# Varying a minibinder against Treponema chorismate mutase

A valine on a short helix, near a glycine-rich loop and flanked by charged residues, marked this site on the target, chorismate mutase from Treponema.

Target sequence: MNRLSAIRGAVTAENTKESIQVQTVKLVKEIIEANNLKLEDFVTIQFTLTKDLDELNPATALRLGKSELPYDLSGVPLFCSQEAYIKGGLEKVIRILITGYFGEAKDLKYIYLDGAKVLRPDIAK

Starting minibinder, 79 residues: SLEELSFEELLAEARRLEAQIKGVPYEDKTPLLRRLLNVYADLMTKAPSEEARERVDAMIDEFWESVRPEYRKHPPPDD

Folding the sequences together gives this model.
């Protein structure tokens, strides 16, 4: 069993059900692929939304878009919160924290996509 | 007006903010940096091609490197 660890990520979206679903699935898929994650190693998936994204819960988006994923995540506990408000903070952002038995933290790749790349310009694309 | 800025207008706004940020003391940069990050995010969303997106990525990387020494004393905003 690998060591317990966590992976961060983010993506921007427009406030529509379609965009939130597409972008949520894209973010999760890229995290899985970049890190070669296995379904049995997942513990939790936690999302936040900025207040300007209120048309769809990303946990629901992930379930609706399951055919685009390498496996069905419906058995993994999913949770979504509203992102802490910071004046002038980046708008229209879906953030993710995935925990699981993924191995050494130094080997894990955080994924920041589209407009969210500005949050971690130090990360290789 | 509440008109949404075009990709070209966003590019011009980003360059204006980059210059403005370089012209103020460190303690005054954070609100402008947050505004700039929102403009960059819009640029990434509205880029009309992969080539345009790569140009925006390069612009962001260049700016970040230009301000990195100042941010060693203070953490970067809000990942």
């Amino acid at each position: 069993m690998n060591r317990l660890s966590a992976i961060r990520g983010a993506v921007t979206a427009e406030n529509t059900k379609e965009s939130i679903q597409v972008q949520t699935v894209k973010l999760v898929k890229e995290i899985i692929e970049a890190n070669n994650l296995k379904l049995e190693d997942f513990v939790t998936i936690q999302f936040t939304l900025t207040k300007d994204l209120d048309e769809l819960n990303p946990a629901t988006a992930l379930r609706l878009g399951k055919s685009e994923l390498p496996y069905d995540l419906s058995g993994v506990p999913l949770f979504c919160s509203q992102e802490a408000y910071i004046k002038g903070g980046l708008e229209k952002v879906i953030r993710i924290l995935i925990t699981g038995y993924f191995g050494e933290a130094k080997d894990l790749k955080y994924i920041y996509l589209d407009g969210a790349k500005v949050l971690r310009p130090d990360i290789a694309k | 007006s509440l008109e949404e800025l075009s990709f070209e207008e966003l590019l011009a706004e980003a360059r204006r903010l980059e210059a403005q940020i370089k012209g103020v003391p460190y303690e005054d940069k954070t609100p402008l940096l947050r505004r700039l990050l929102n403009v960059y995010a819009d640029l990434m969303t509205k880029a009309p091609s992969e080539e345009a997106r790569e140009r925006v990525d390069a612009m962001i990387d260049e700016f970040w490197e230009s301000v990195r020494p100042e941010y060693r004393k203070h953490p970067p905003p809000d990942d």

All structures and binding changes came from computational prediction, and none was measured.

## Round 1

In binder helix 2, A41 lay against target L90 and G115. A to T at position 41 likely made a poorer binder than the start. No reliable pose emerged, though a branched side chain may have crowded this spot.

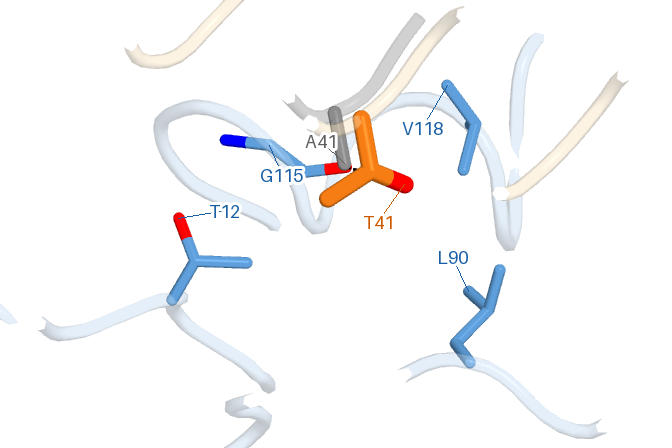
A to T at position 41, with the old side chain gray, the new one orange, and target T12, L90, G115 and V118 blue. Dashes in these pictures mark polar contacts in a single prediction; the text goes by what most predictions agree on, which may be fewer bonds.

## Round 2

Binder Y40, also in helix 2, rested on target V118. My read on Y to F at position 40 was probably no real difference in predicted affinity. F40 only grazed V118, and binder M44 lost contact with target G115. The hydroxyl seemed dispensable.

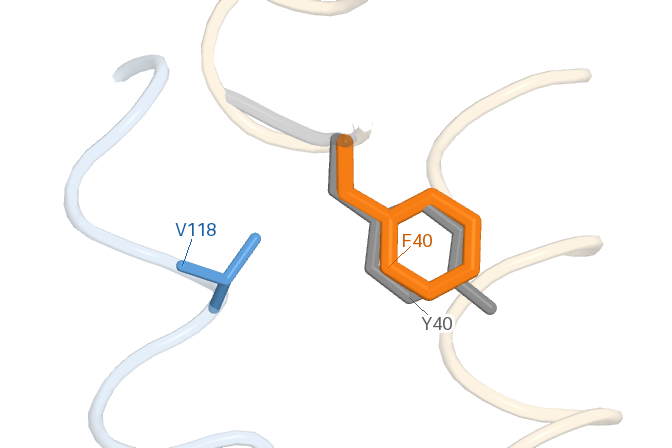
Y to F at position 40, beside target V118.

## Round 3

Binder R34, in helix 2, touched G88 in the target's loop. Predicted affinity for R to E at position 34 was compromised. The pose was uncertain, but a carboxylate may have suited the loop's backbone carbonyls poorly.

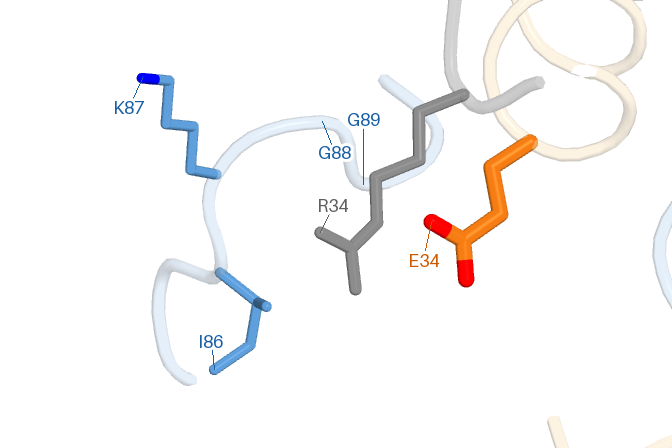
R to E at position 34, with target I86, K87, G88 and G89.

## Round 4

In helix 3, binder D61 formed a salt bridge with target K125. The modelled effect of D to A at position 61 was neutral. The complex could not be placed confidently, so this only hinted that the bridge was expendable.

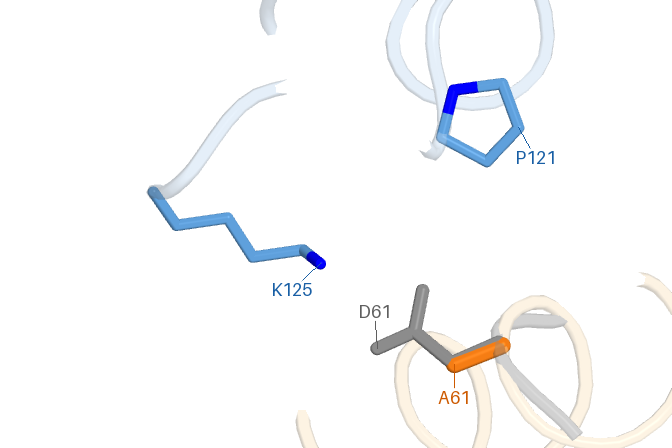
D to A at position 61, laid onto the earlier pose, with target P121 and K125.

## Round 5

Y to N at position 40 removed the binder ring that touched target V118. Predicted association was on par with the start. N40 held no steady contact and the pose shifted. Binder R34 reached target L90 and V118 and took over binder N38's hydrogen bond to the target G88 backbone, perhaps compensating.

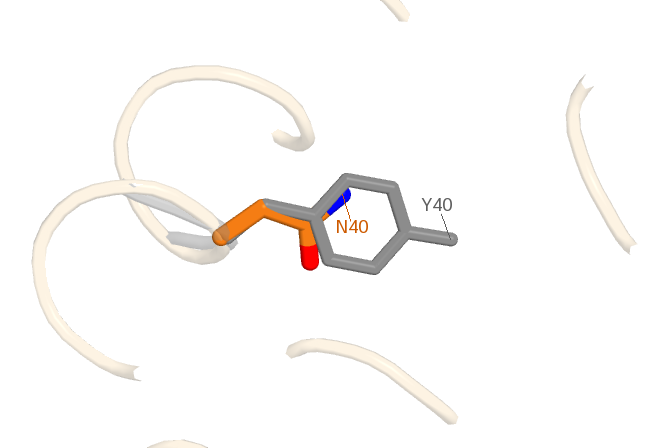
Y to N at position 40, with the old binder laid onto the new pose.

## Round 6

R to W at position 34 replaced the binder arginine beside target G88. This likely made a poorer binder than the start. The pose was unresolved; the rigid indole may have been too bulky for the loop.

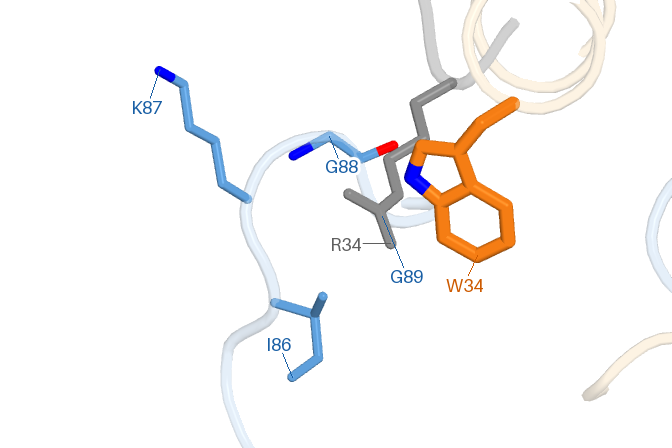
R to W at position 34, with target I86, K87, G88 and G89.

## Round 7

Binder L37, in helix 2, leaned on target V118. I read L to M at position 37 as probably no real change in predicted affinity. M37 kept that contact in a shifted pose. Binder D79 gained a hydrogen bond to target Y112 while binder D61 lost its bridge to target K125, possibly an even trade.

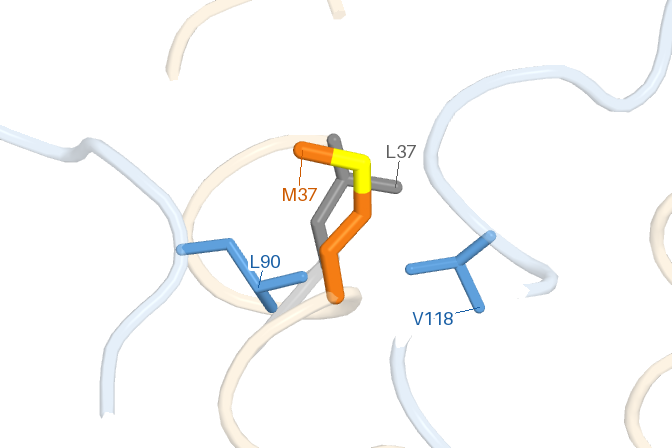
L to M at position 37, with target L90 and V118.

## Round 8

Binder D57, in helix 3, formed a salt bridge with target K117 and touched target K125. Computed affinity for D to Y at position 57 was compromised. No dependable pose resulted, but losing an acid between lysines was a plausible cause.

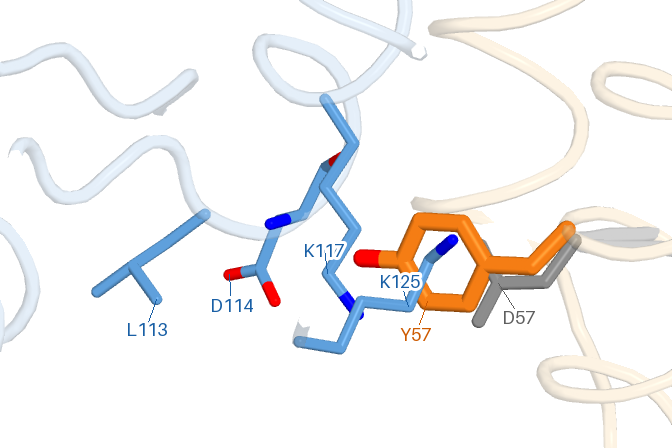
D to Y at position 57, laid onto the earlier pose, with target D114, K117 and K125.

## Round 9

In the binder's tail, the backbone of D78 hydrogen-bonded to target R95. The effect of D to S at position 78 was a reduction in predicted binding. The placement was uncertain. Serine offers the same backbone, so the lost charge may have mattered near the target's arginines.

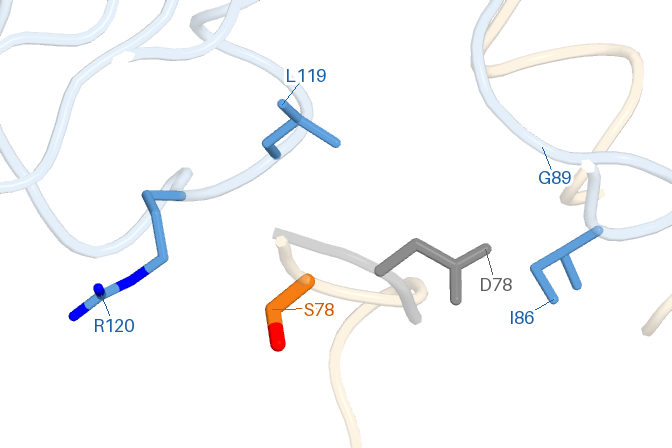
D to S at position 78, with target I86, G89, L119 and R120.

## Round 10

D to P at position 78 altered the same binder residue, whose backbone met target R95. Predicted association was disfavored relative to the start, which remained the best design so far. No trustworthy pose emerged. Proline also removed the charge and may have constrained the tail.

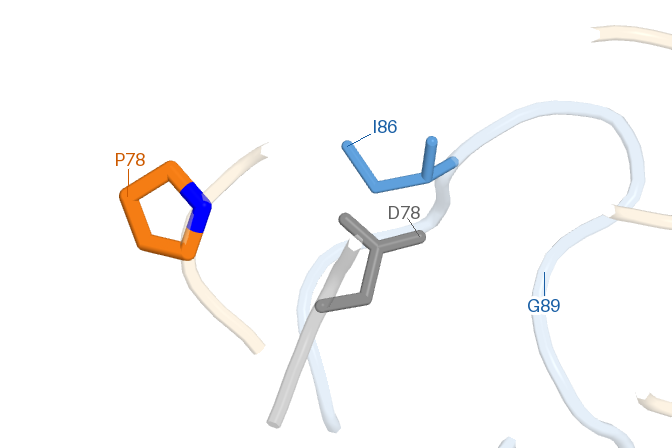
D to P at position 78, laid onto the earlier pose, with target I86 and G89.

## Round 11

L to G at position 37 removed a binder side chain lying on target V118. The prediction was a better binder, and the mutation was carried forward.

G37 only brushed target L90, G115 and V118, and the pose shifted. Binder N38 and A41 gained contacts with target E91 and T12, respectively, and binder T45 hydrogen-bonded to target E14. Contacts with target G88 were lost. Removing bulk probably let helix 2 settle differently.

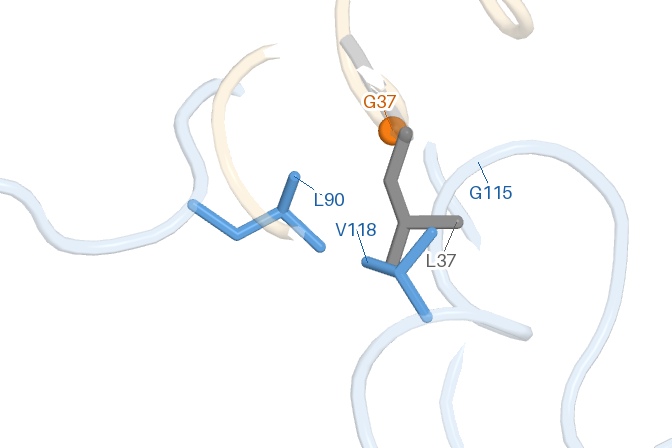
L to G at position 37, with the old binder laid onto the new pose beside target L90, G115 and V118.

## Round 12

Binder R68, in helix 3, now touched target D122 and hydrogen-bonded to the target A124 backbone. My read on R to N at position 68 was a large loss in predicted affinity, and it was not kept. With no reliable pose, the contacts could not explain the drop.

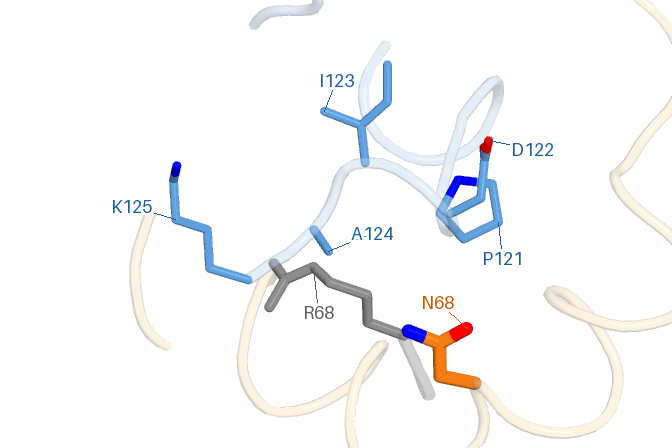
R to N at position 68, with target P121 through K125.

## Round 13

In the best design so far, binder R34 lay against target G89 and L90. Predicted affinity for R to M at position 34 was improved, and the mutation stayed. M34 held those contacts and added target V118 and L119. A flexible, nonpolar chain apparently suited this patch, although glutamate and tryptophan had been tried only before the pose shifted.

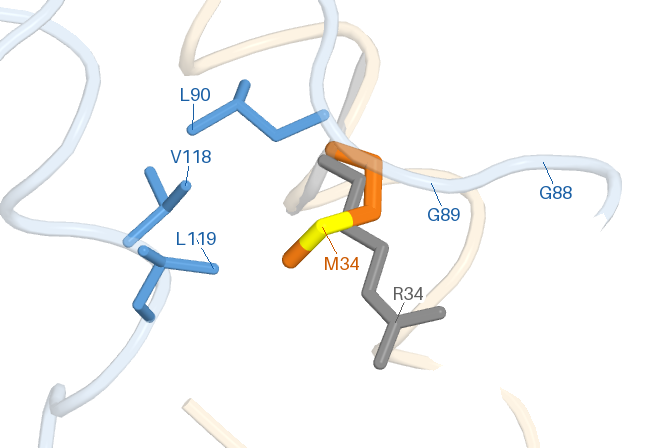
R to M at position 34, with target G89, L90, V118 and L119.

## Round 14

Binder D61 by now only skimmed target K117 and K125. The modelled effect of D to E at position 61 was an improvement on the best design so far, and it was retained. Binder E61 and W64 both settled against K125. Since alanine had been neutral earlier, added reach probably mattered more than charge alone.

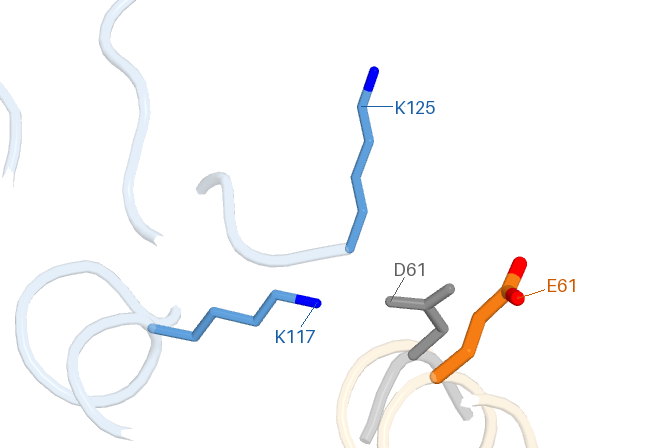
D to E at position 61, with target K117 and K125.

## Round 15

This round combined D to Q at position 42 with W to L at position 64. Binder D42, in helix 2, sat near the like-charged target E14; binder W64, in helix 3, covered target K117, V118, P121, A124 and K125. Predicted association was strongly favored over the best design so far, and both were kept.

Q42 hydrogen-bonded to E14, while L64 still touched K117, P121 and A124. Binder Y40 met target V118, and binder E3 bridged to target K92 while nearing E14, but the binder's tail lost contacts with target R120. Relieved repulsion or a leaner fit may have helped; neither mutation was tested alone.

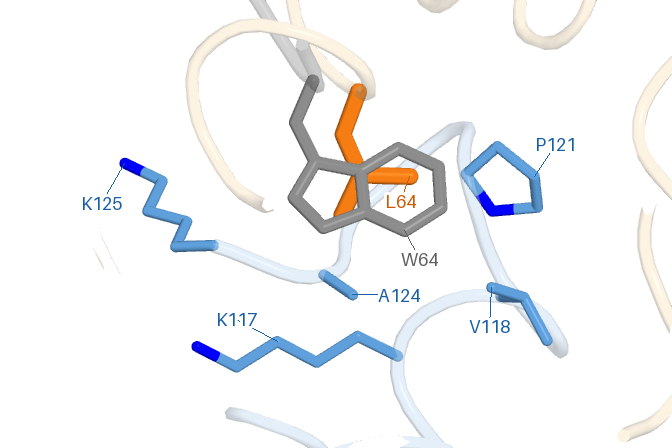
W to L at position 64, with target K117, V118, P121, A124 and K125.

## Round 16

Binder R68 hydrogen-bonded to the backbones of target P121 and A124 and touched target D122. R to S at position 68 was predicted to bind better than the best design so far, and was kept.

S68 hydrogen-bonded to the backbones of P121, D122 and A124. Binder E61 left target K125 for a salt bridge with K117, and binder L64 reached target V118. A small hydroxyl may have fitted where asparagine's amide could not, though the surrounding designs differed.

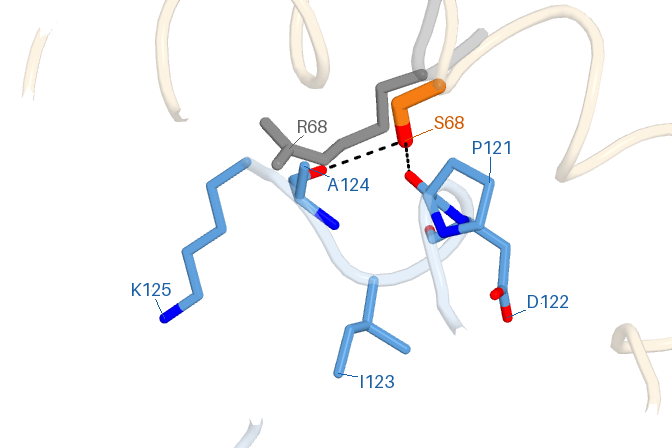
R to S at position 68, with target P121 through K125.

## What the predictions favored

The round 16 design ranked best overall, far above the start in predicted binding, with a confidently modelled interface. It carried M34, G37, Q42, E61, L64 and S68.

Final sequence: SLEELSFEELLAEARRLEAQIKGVPYEDKTPLLMRLGNVYAQLMTKAPSEEARERVDAMIEEFLESVSPEYRKHPPPDD

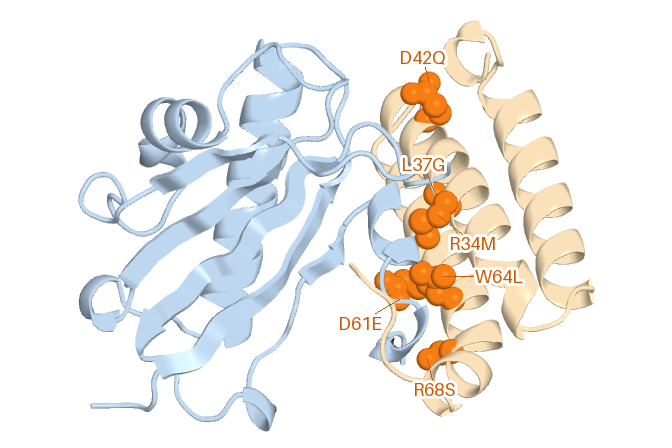
The final complex, with the target pale blue, the binder pale orange, and side chains that differ from the start as orange spheres.

On binder helix 2, the predictions favored a flexible hydrophobic residue at 34 against target V118 and L119, glycine at 37, and alanine at 41. Neutral hydrogen-bonding residues at 42 and 45 faced target E14. Binder position 40 tolerated change in the starting design.

On helix 3, they favored acids at 57 and 61 for target K117, and serine at 68 for the backbone around target D122. Leucine at binder position 64 lay against K117 and V118, though its support came only jointly with Q42. The binder's tail was best left acidic, with aspartate kept at 78 and D79 meeting target R8, R95, Y112 and R120.

In the binder, the predictions argued against glutamate or tryptophan at 34, threonine at 41, tyrosine at 57, serine or proline at 78, and especially asparagine at 68.